# Substitutions in a nanobody designed against a bacterial ribbon-helix-helix protein

The target was a bacterial ribbon-helix-helix domain-containing protein.

Target sequence: MTVERVQTGLRIEKRILKVLKAVAEYHDLSLGDLLEGIVLHAFEGKCAFGPQSLQRIQTLKRVYDLDLDATASHQLVEP

Starting nanobody, numbered sequentially along the chain: EVQLVESGGGLVQPGGSLRLSCAASGRTISDYDMGWFRQAPGQEREFVALILVKLGIIDYSDSAKGRFTISRDNAKNTVYLQMNSLKPEDTGVYFCAAGDPPIPGDWYWGQGTQVTVSS

Predicted structure:
Amino acid sequence: MTVERVQTGLRIEKRILKVLKAVAEYHDLSLGDLLEGIVLHAFEGKCAFGPQSLQRIQTLKRVYDLDLDATASHQLVEP
Amino acid sequence: EVQLVESGGGLVQPGGSLRLSCAASGRTISDYDMGWFRQAPGQEREFVALILVKLGIIDYSDSAKGRFTISRDNAKNTVYLQMNSLKPEDTGVYFCAAGDPPIPGDWYWGQGTQVTVSS
């Protein structure tokens, strides 16, 4: 499927970004591909990750000290 | 397709040790994420240990850390779980799991081996 992509900048919590990049690499995806997949699934109320990927994510969160969960959504502030 | 067969379970006293084995066939395990999960009666299957093959990372649940060691022998196509200082709460069926990192889907599971820790 041929599409047009654009580039934009984001400020993201650094540990979230480290885990996200590692997940993309582990599944042989670009970061953009992974984000598009996550977003499209979320727009339909679906989880983008099956049981294998969810376990990998938990391990990567521990490796990169990402102790935030979904309850932290919209609660993060910068100094 | 990979097939997994666990062995090494049994009855053991608290404080004892067991070594579980997971023999794989059909495919070589060197390219798979390999792990151990366990399930007590009436409970959901829970994570125990995992090897992430692409990153060379080994991870443990909080309850396993310091007491259990996952390892693999690629020549024998086998994964092990050395369990030391066993406690009654370690009782359950232990399942070997294999996952192919690029392919989405569920784990490949073995049949499980029973571990019972009781005085």

All structures were computed, and the binding changes reflect how a predictive model rated each variant's interface, not measurements.

## 1. Position 50

Valine in place of the binder's Leu50, in CDR2, was predicted to destabilize the complex. Leucine had grazed the target's Gln55 and Thr59, whereas the shorter valine reached only Thr59. Elsewhere in the binder, Lys54 gained a hydrogen bond to the backbone of target Glu25, but Phe37 lost its packing against target Gln55, and Asp106 its backbone hydrogen bond to target Gln52. The starting nanobody remained the working design.

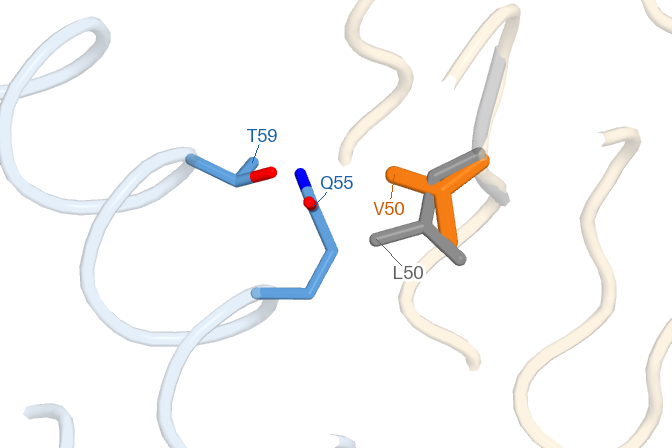
Valine (orange) in place of Leu50 (gray), with target Gln55 and Thr59 (blue). The close-ups each come from a single predicted structure, whose polar contacts are dashed; the discussion ignores those that don't recur across predictions.

## 2. Positions 53, 55 and 101

A variant with tryptophan in place of Val53, methionine in place of Leu55 and alanine in place of Pro101 ranked worse. All three original residues had engaged the target's Tyr26, Val53 through a backbone hydrogen bond and the others through packing. The variant could not be placed reliably, so the individual effects remained unknown, and it was dropped.

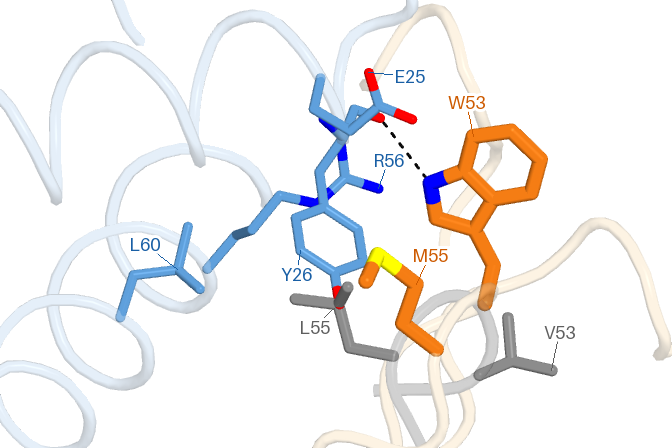
Methionine in place of Leu55 and tryptophan in place of Val53, with target Glu25, Tyr26, Arg56 and Leu60.

## 3. Positions 31, 103 and 106

Together, threonine in place of Asp31, phenylalanine in place of Ile103 and serine in place of Asp106 were predicted to destabilize the complex greatly. Asp31, in CDR1, had made no consistent contact. In CDR3, Ile103 had brushed target Gln52, while Asp106 had rested against target Pro51 and hydrogen-bonded to Gln52 through its backbone. Disturbance of CDR3 was a plausible cause, but the pose was too uncertain to tell. None was kept.

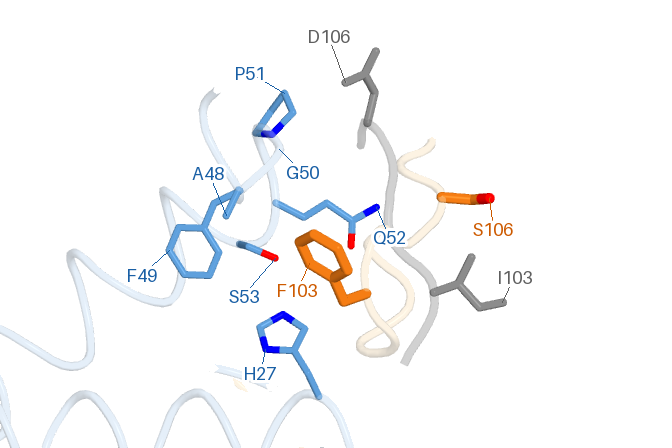
Phenylalanine in place of Ile103 and serine in place of Asp106, overlaid on the earlier pose, with target His27 and Ala48 through Ser53.

## 4. Position 54, phenylalanine

With phenylalanine in place of Lys54, in CDR2, the design ranked far worse. Lysine had formed a salt bridge with target Asp28, and had both packed against and hydrogen-bonded with target Tyr26. Phenylalanine offers packing surface but no charge or side-chain donor, which may explain why no dependable pose emerged. Lysine was retained.

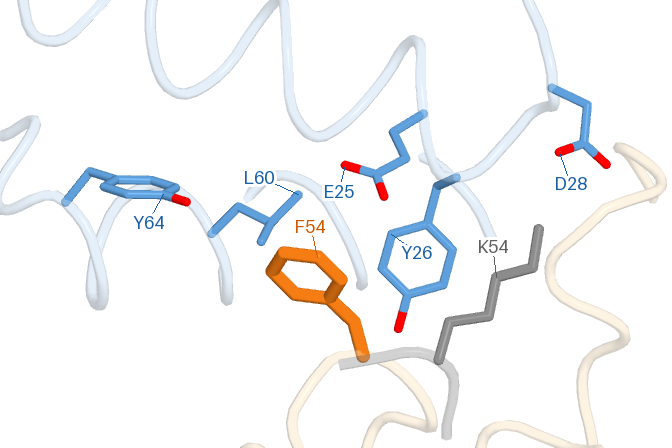
Phenylalanine in place of Lys54, with target Glu25, Tyr26, Asp28, Leu60 and Tyr64.

## 5. Position 54, isoleucine

Isoleucine in place of Lys54 was predicted to destabilize the complex severely and was discarded. Its placement was also uncertain. Because this smaller, aliphatic residue failed too, aromatic bulk seemed a less likely cause than loss of the amine that had paired with target Asp28.

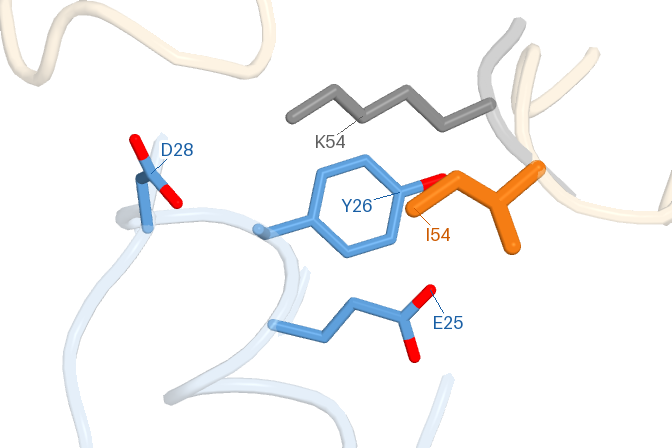
Isoleucine in place of Lys54, with target Glu25, Tyr26 and Asp28.

## 6. Position 54, tyrosine

The variant carrying tyrosine in place of Lys54 ranked far worse, and lysine stayed. No trustworthy binding mode was found. Tyrosine can donate a hydrogen bond, but its neutral hydroxyl on a rigid ring apparently could not replace a flexible, charged side chain beside the target's Tyr26 and Asp28.

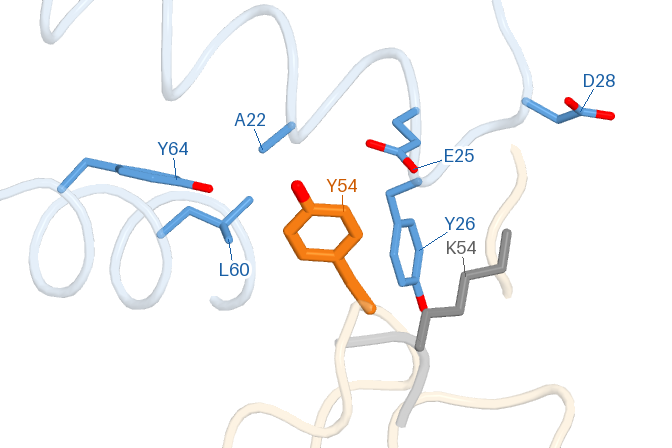
Tyrosine in place of Lys54, with target Ala22, Glu25, Tyr26, Asp28, Leu60 and Tyr64.

## 7. Position 52

A large predicted destabilization followed from valine in place of Leu52. This CDR2 leucine had lain against target Tyr26, Arg56 and Thr59, bridging two helical segments. Valine is shorter and probably could not span them, although the pose was too doubtful to confirm this. The working design was unchanged.

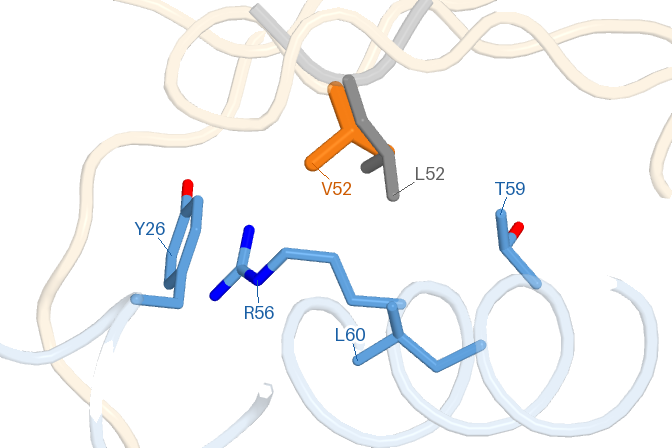
Valine in place of Leu52, with target Tyr26, Arg56, Thr59 and Leu60.

## 8. Positions 52, 55 and 59

Phenylalanine in place of Leu52, proline in place of Leu55 and valine in place of Asp59 gave a variant that ranked far worse. Both leucines had contacted target Tyr26, and Asp59 had made a hydrogen bond to target Thr59 and a salt bridge to target Arg62. Valine can supply neither bond, proline constrains the backbone, and phenylalanine adds bulk. Any of these could have contributed, and the variant, whose pose was unresolved, was set aside.

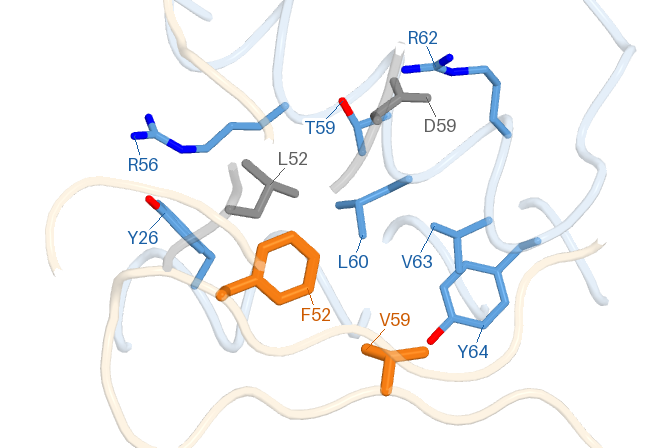
Phenylalanine in place of Leu52 and valine in place of Asp59, with target Tyr26, Arg56, Thr59, Leu60, Arg62, Val63 and Tyr64.

## 9. Position 33

Arginine in place of Asp33, in CDR1, was predicted to destabilize the complex strongly. The aspartate had hydrogen-bonded to target Tyr26 and formed a salt bridge with target Arg56. Reversing the charge presumably turned that attraction into repulsion, though no reliable geometry was obtained. Aspartate was kept.

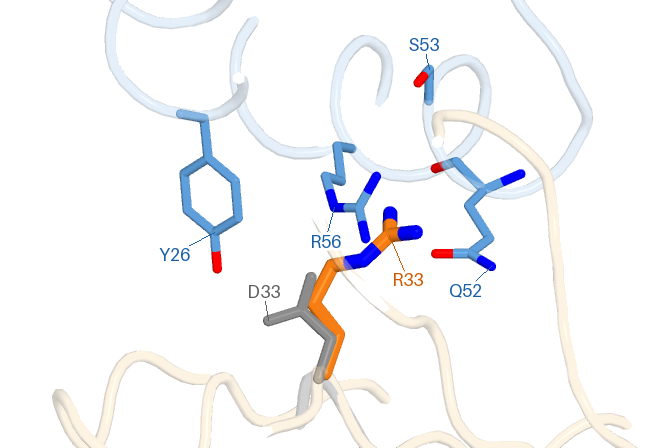
Arginine in place of Asp33, overlaid on the earlier pose, with target Tyr26, Gln52, Ser53 and Arg56.

## 10. Positions 50, 54 and 101

The combination of glycine in place of Leu50, leucine in place of Lys54 and threonine in place of Pro101 ranked far worse and was rejected. It removed the lysine that paired with target Asp28, the proline that lay against target Tyr26 and the side chain near target Gln55 and Thr59. The result matched the earlier losses at position 54, but the pose was indeterminate and no substitution could be singled out.

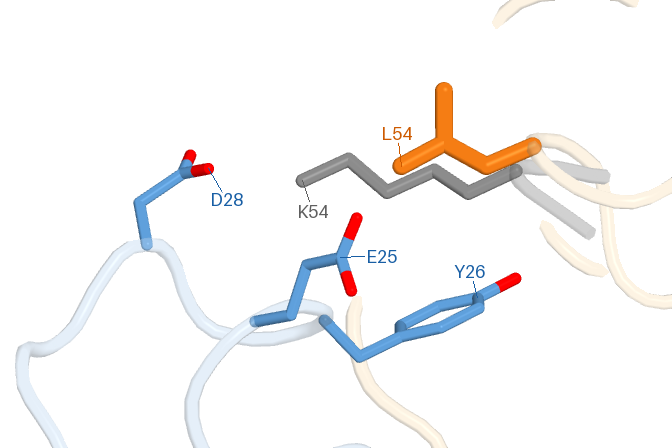
Leucine in place of Lys54, overlaid on the earlier pose, with target Glu25, Tyr26 and Asp28.

## 11. Positions 50, 57 and 100

Asparagine in place of Leu50, tryptophan in place of Ile57 and tyrosine in place of Asp100 were jointly predicted to destabilize the complex markedly. Ile57 had made a hydrophobic contact with target Val63, and the backbone of Asp100 had hydrogen-bonded to target Gln52. The new rings may have crowded these sites, or the polar asparagine may have fitted poorly. The modelled pose was too unreliable to decide, and none was carried forward.

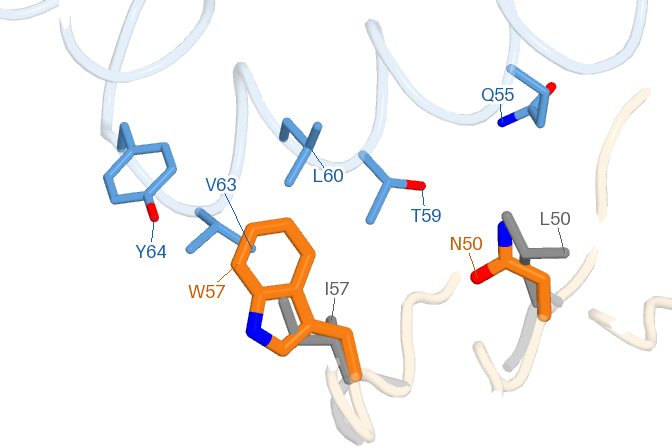
Tryptophan in place of Ile57 and asparagine in place of Leu50, overlaid on the earlier pose, with target Gln55, Thr59, Leu60, Val63 and Tyr64.

## 12. Positions 55, 102 and 104

With phenylalanine in place of Leu55, glycine in place of Pro102 and phenylalanine in place of Pro104, the variant ranked better. Leu55 had packed only against target Tyr26, whereas Phe55 also covered target Ala22, Glu25 and Leu60. In CDR3, Pro102 had merely skimmed target Asp28, while Gly102 made a backbone hydrogen bond to target Gln52. Pro104 had lacked a steady contact, and Phe104 settled against target His41, Ala48 and Phe49.

The binder's Asp100 also gained a backbone hydrogen bond to target Arg56, although Phe37 lost its packing against target Gln55. The rings probably buried more nonpolar surface, and removing the prolines may have let CDR3 adapt, but the contributions were not separated. This variant became the working design.

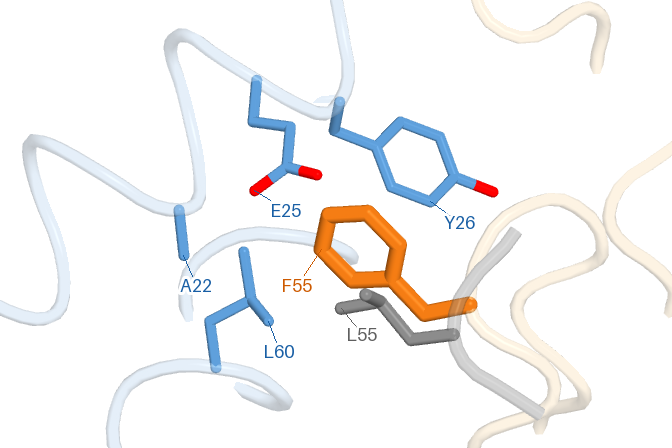
Phenylalanine in place of Leu55, with target Ala22, Glu25, Tyr26 and Leu60.

## 13. Position 50, isoleucine

Isoleucine in place of Leu50 was predicted to stabilize the complex and entered the working design. Like leucine, it touched target Gln55 and Thr59 only lightly, so the contacts did not explain the gain. Valine had ranked worse on the starting background, suggesting that branching near the backbone was not enough without the larger side chain.

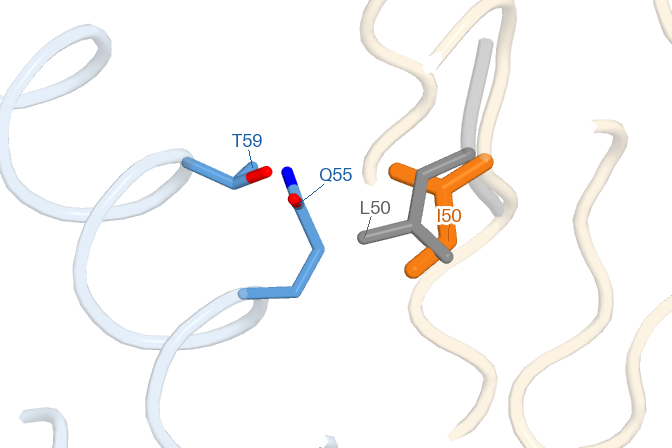
Isoleucine in place of Leu50, with target Gln55 and Thr59.

## 14. Positions 55, 102 and 104

Leucine in place of Phe55, arginine in place of Gly102 and isoleucine in place of Phe104 yielded a design that ranked far worse. The rings that had covered the target's Tyr26 and Phe49 patches were both removed. Gly102, which in the working design lay lightly against target His27, Ser53 and Arg56, gave way to a long, positive side chain. Lost packing, crowding and repulsion from Arg56 were all possible, but the variant had no well-defined pose and was abandoned.

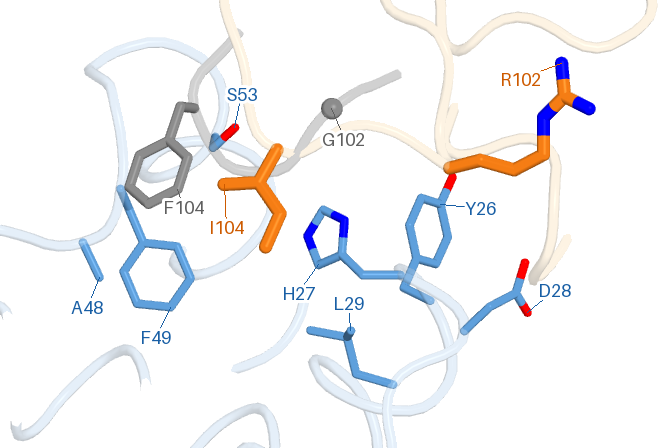
Isoleucine in place of Phe104 and arginine in place of Gly102, with target Tyr26 through Leu29, Ala48, Phe49 and Ser53.

## 15. Position 99, isoleucine

For isoleucine in place of Gly99, in CDR3, the prediction was a much less stable complex. Glycine had made only glancing contact with target Gln52 and Arg56, and isoleucine packed against Gln52. However, the binder's Ile103 lost its main-chain hydrogen bond with target Gly50, and Phe104 lost its packing against target His41 and Ala48. The bulky side chain appeared to gain a local contact by displacing the rest of the loop. It was not adopted.

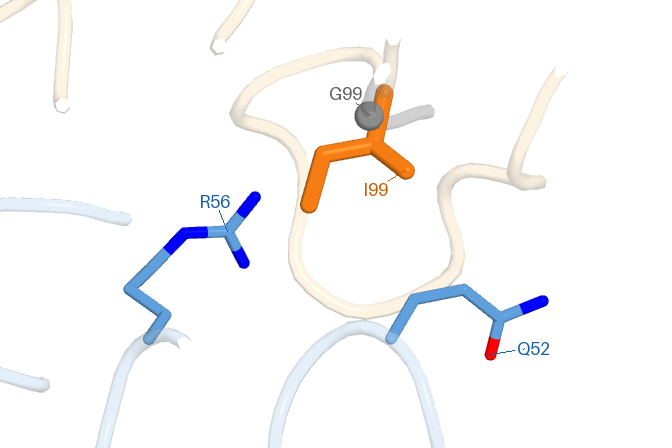
Isoleucine in place of Gly99, with target Gln52 and Arg56.

## 16. Position 99, alanine

Alanine in place of Gly99 ranked better and was carried into the working design. It too packed against target Gln52, but without the losses seen with isoleucine. The binder's Gly102 gained backbone hydrogen bonds to target Ser53 and Arg56, and Asp106 gained one to target Gln52. A methyl group seemed sufficient to fill the space and steady CDR3 without pushing it away.

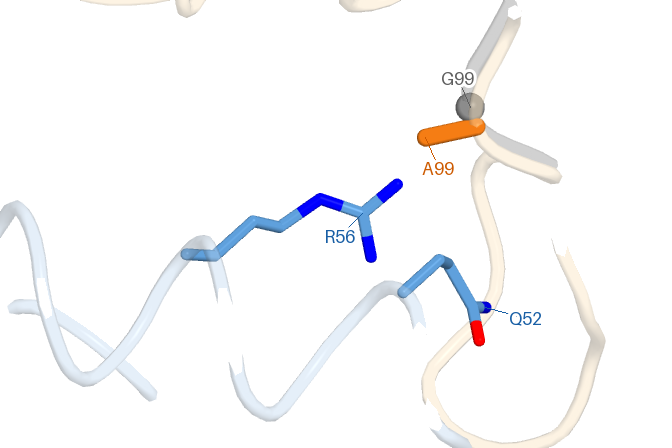
Alanine in place of Gly99, with target Gln52 and Arg56.

## 17. Position 50, serine

Serine in place of Ile50 was predicted to destabilize the complex substantially, so isoleucine remained. Serine kept a faint contact with target Thr59 but no longer reached target Gln55, and the binder's Gly102 lost its backbone hydrogen bonds to target Ser53 and Arg56. As with valine, a smaller residue here coincided with losses in CDR3, suggesting that this position supported the interface indirectly.

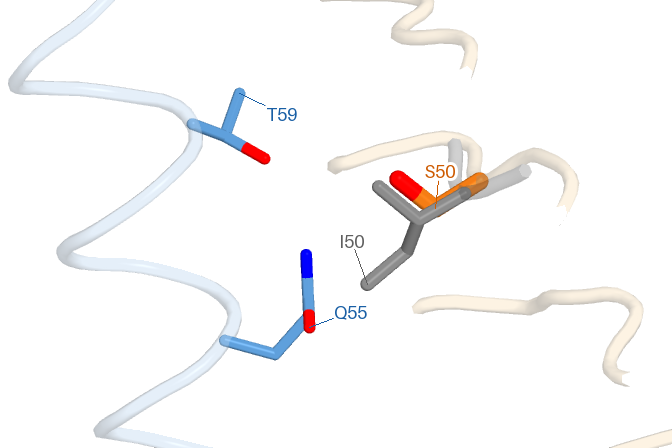
Serine in place of Ile50, with target Gln55 and Thr59.

## Final design and the target's predicted preferences

The best design, from variant 16, carried Ile50, Phe55, Ala99, Gly102 and Phe104. It ranked far better than the starting nanobody, and its interface was predicted with confidence.

Final sequence: EVQLVESGGGLVQPGGSLRLSCAASGRTISDYDMGWFRQAPGQEREFVAIILVKFGIIDYSDSAKGRFTISRDNAKNTVYLQMNSLKPEDTGVYFCAAADPGIFGDWYWGQGTQVTVSS

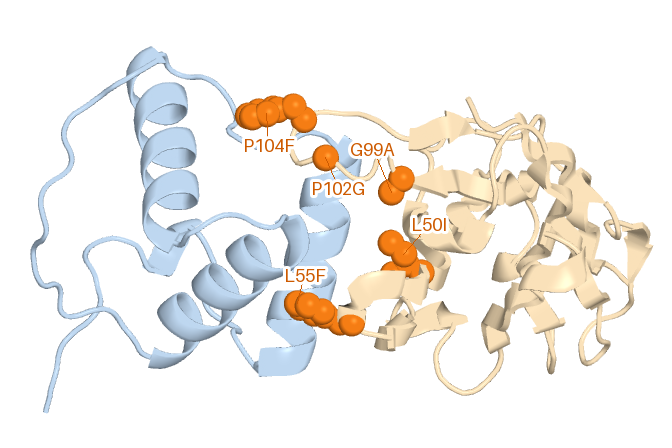
The final complex, with the target in pale blue, the binder in pale orange and the side chains that differ from the start as orange spheres.

The predictions favored a binder that surrounded the target's Tyr26 with hydrophobic side chains and complemented the nearby charges. Leucine at binder position 52 bridged target Tyr26, Arg56, Thr59 and Leu60, while phenylalanine at 55 extended the packing to Ala22 and Glu25. Binder Asp33 paired with target Arg56, and binder Lys54 with target Asp28. Binder Asp59 and Ile57 met target Arg62 and Val63, respectively, although neither was tested alone.

In CDR3, the favored arrangement had alanine at 99 and glycine at 102, with the loop's backbone hydrogen-bonded to target Gly50, Gln52, Ser53 and Arg56. Binder Ile103 lay against target His27, Leu29 and Phe49, Phe104 against His41, Ala48 and Phe49, and Trp107 against Pro51, Gln52 and Gln55. The support for Phe55, Gly102 and Phe104 applied to them as a group. Position 50 favored isoleucine despite little direct contact.

The predictions disfavored aromatic or aliphatic replacements for the binder's Lys54, charge reversal at 33, smaller side chains at 50 or 52, and a bulky, branched residue at 99.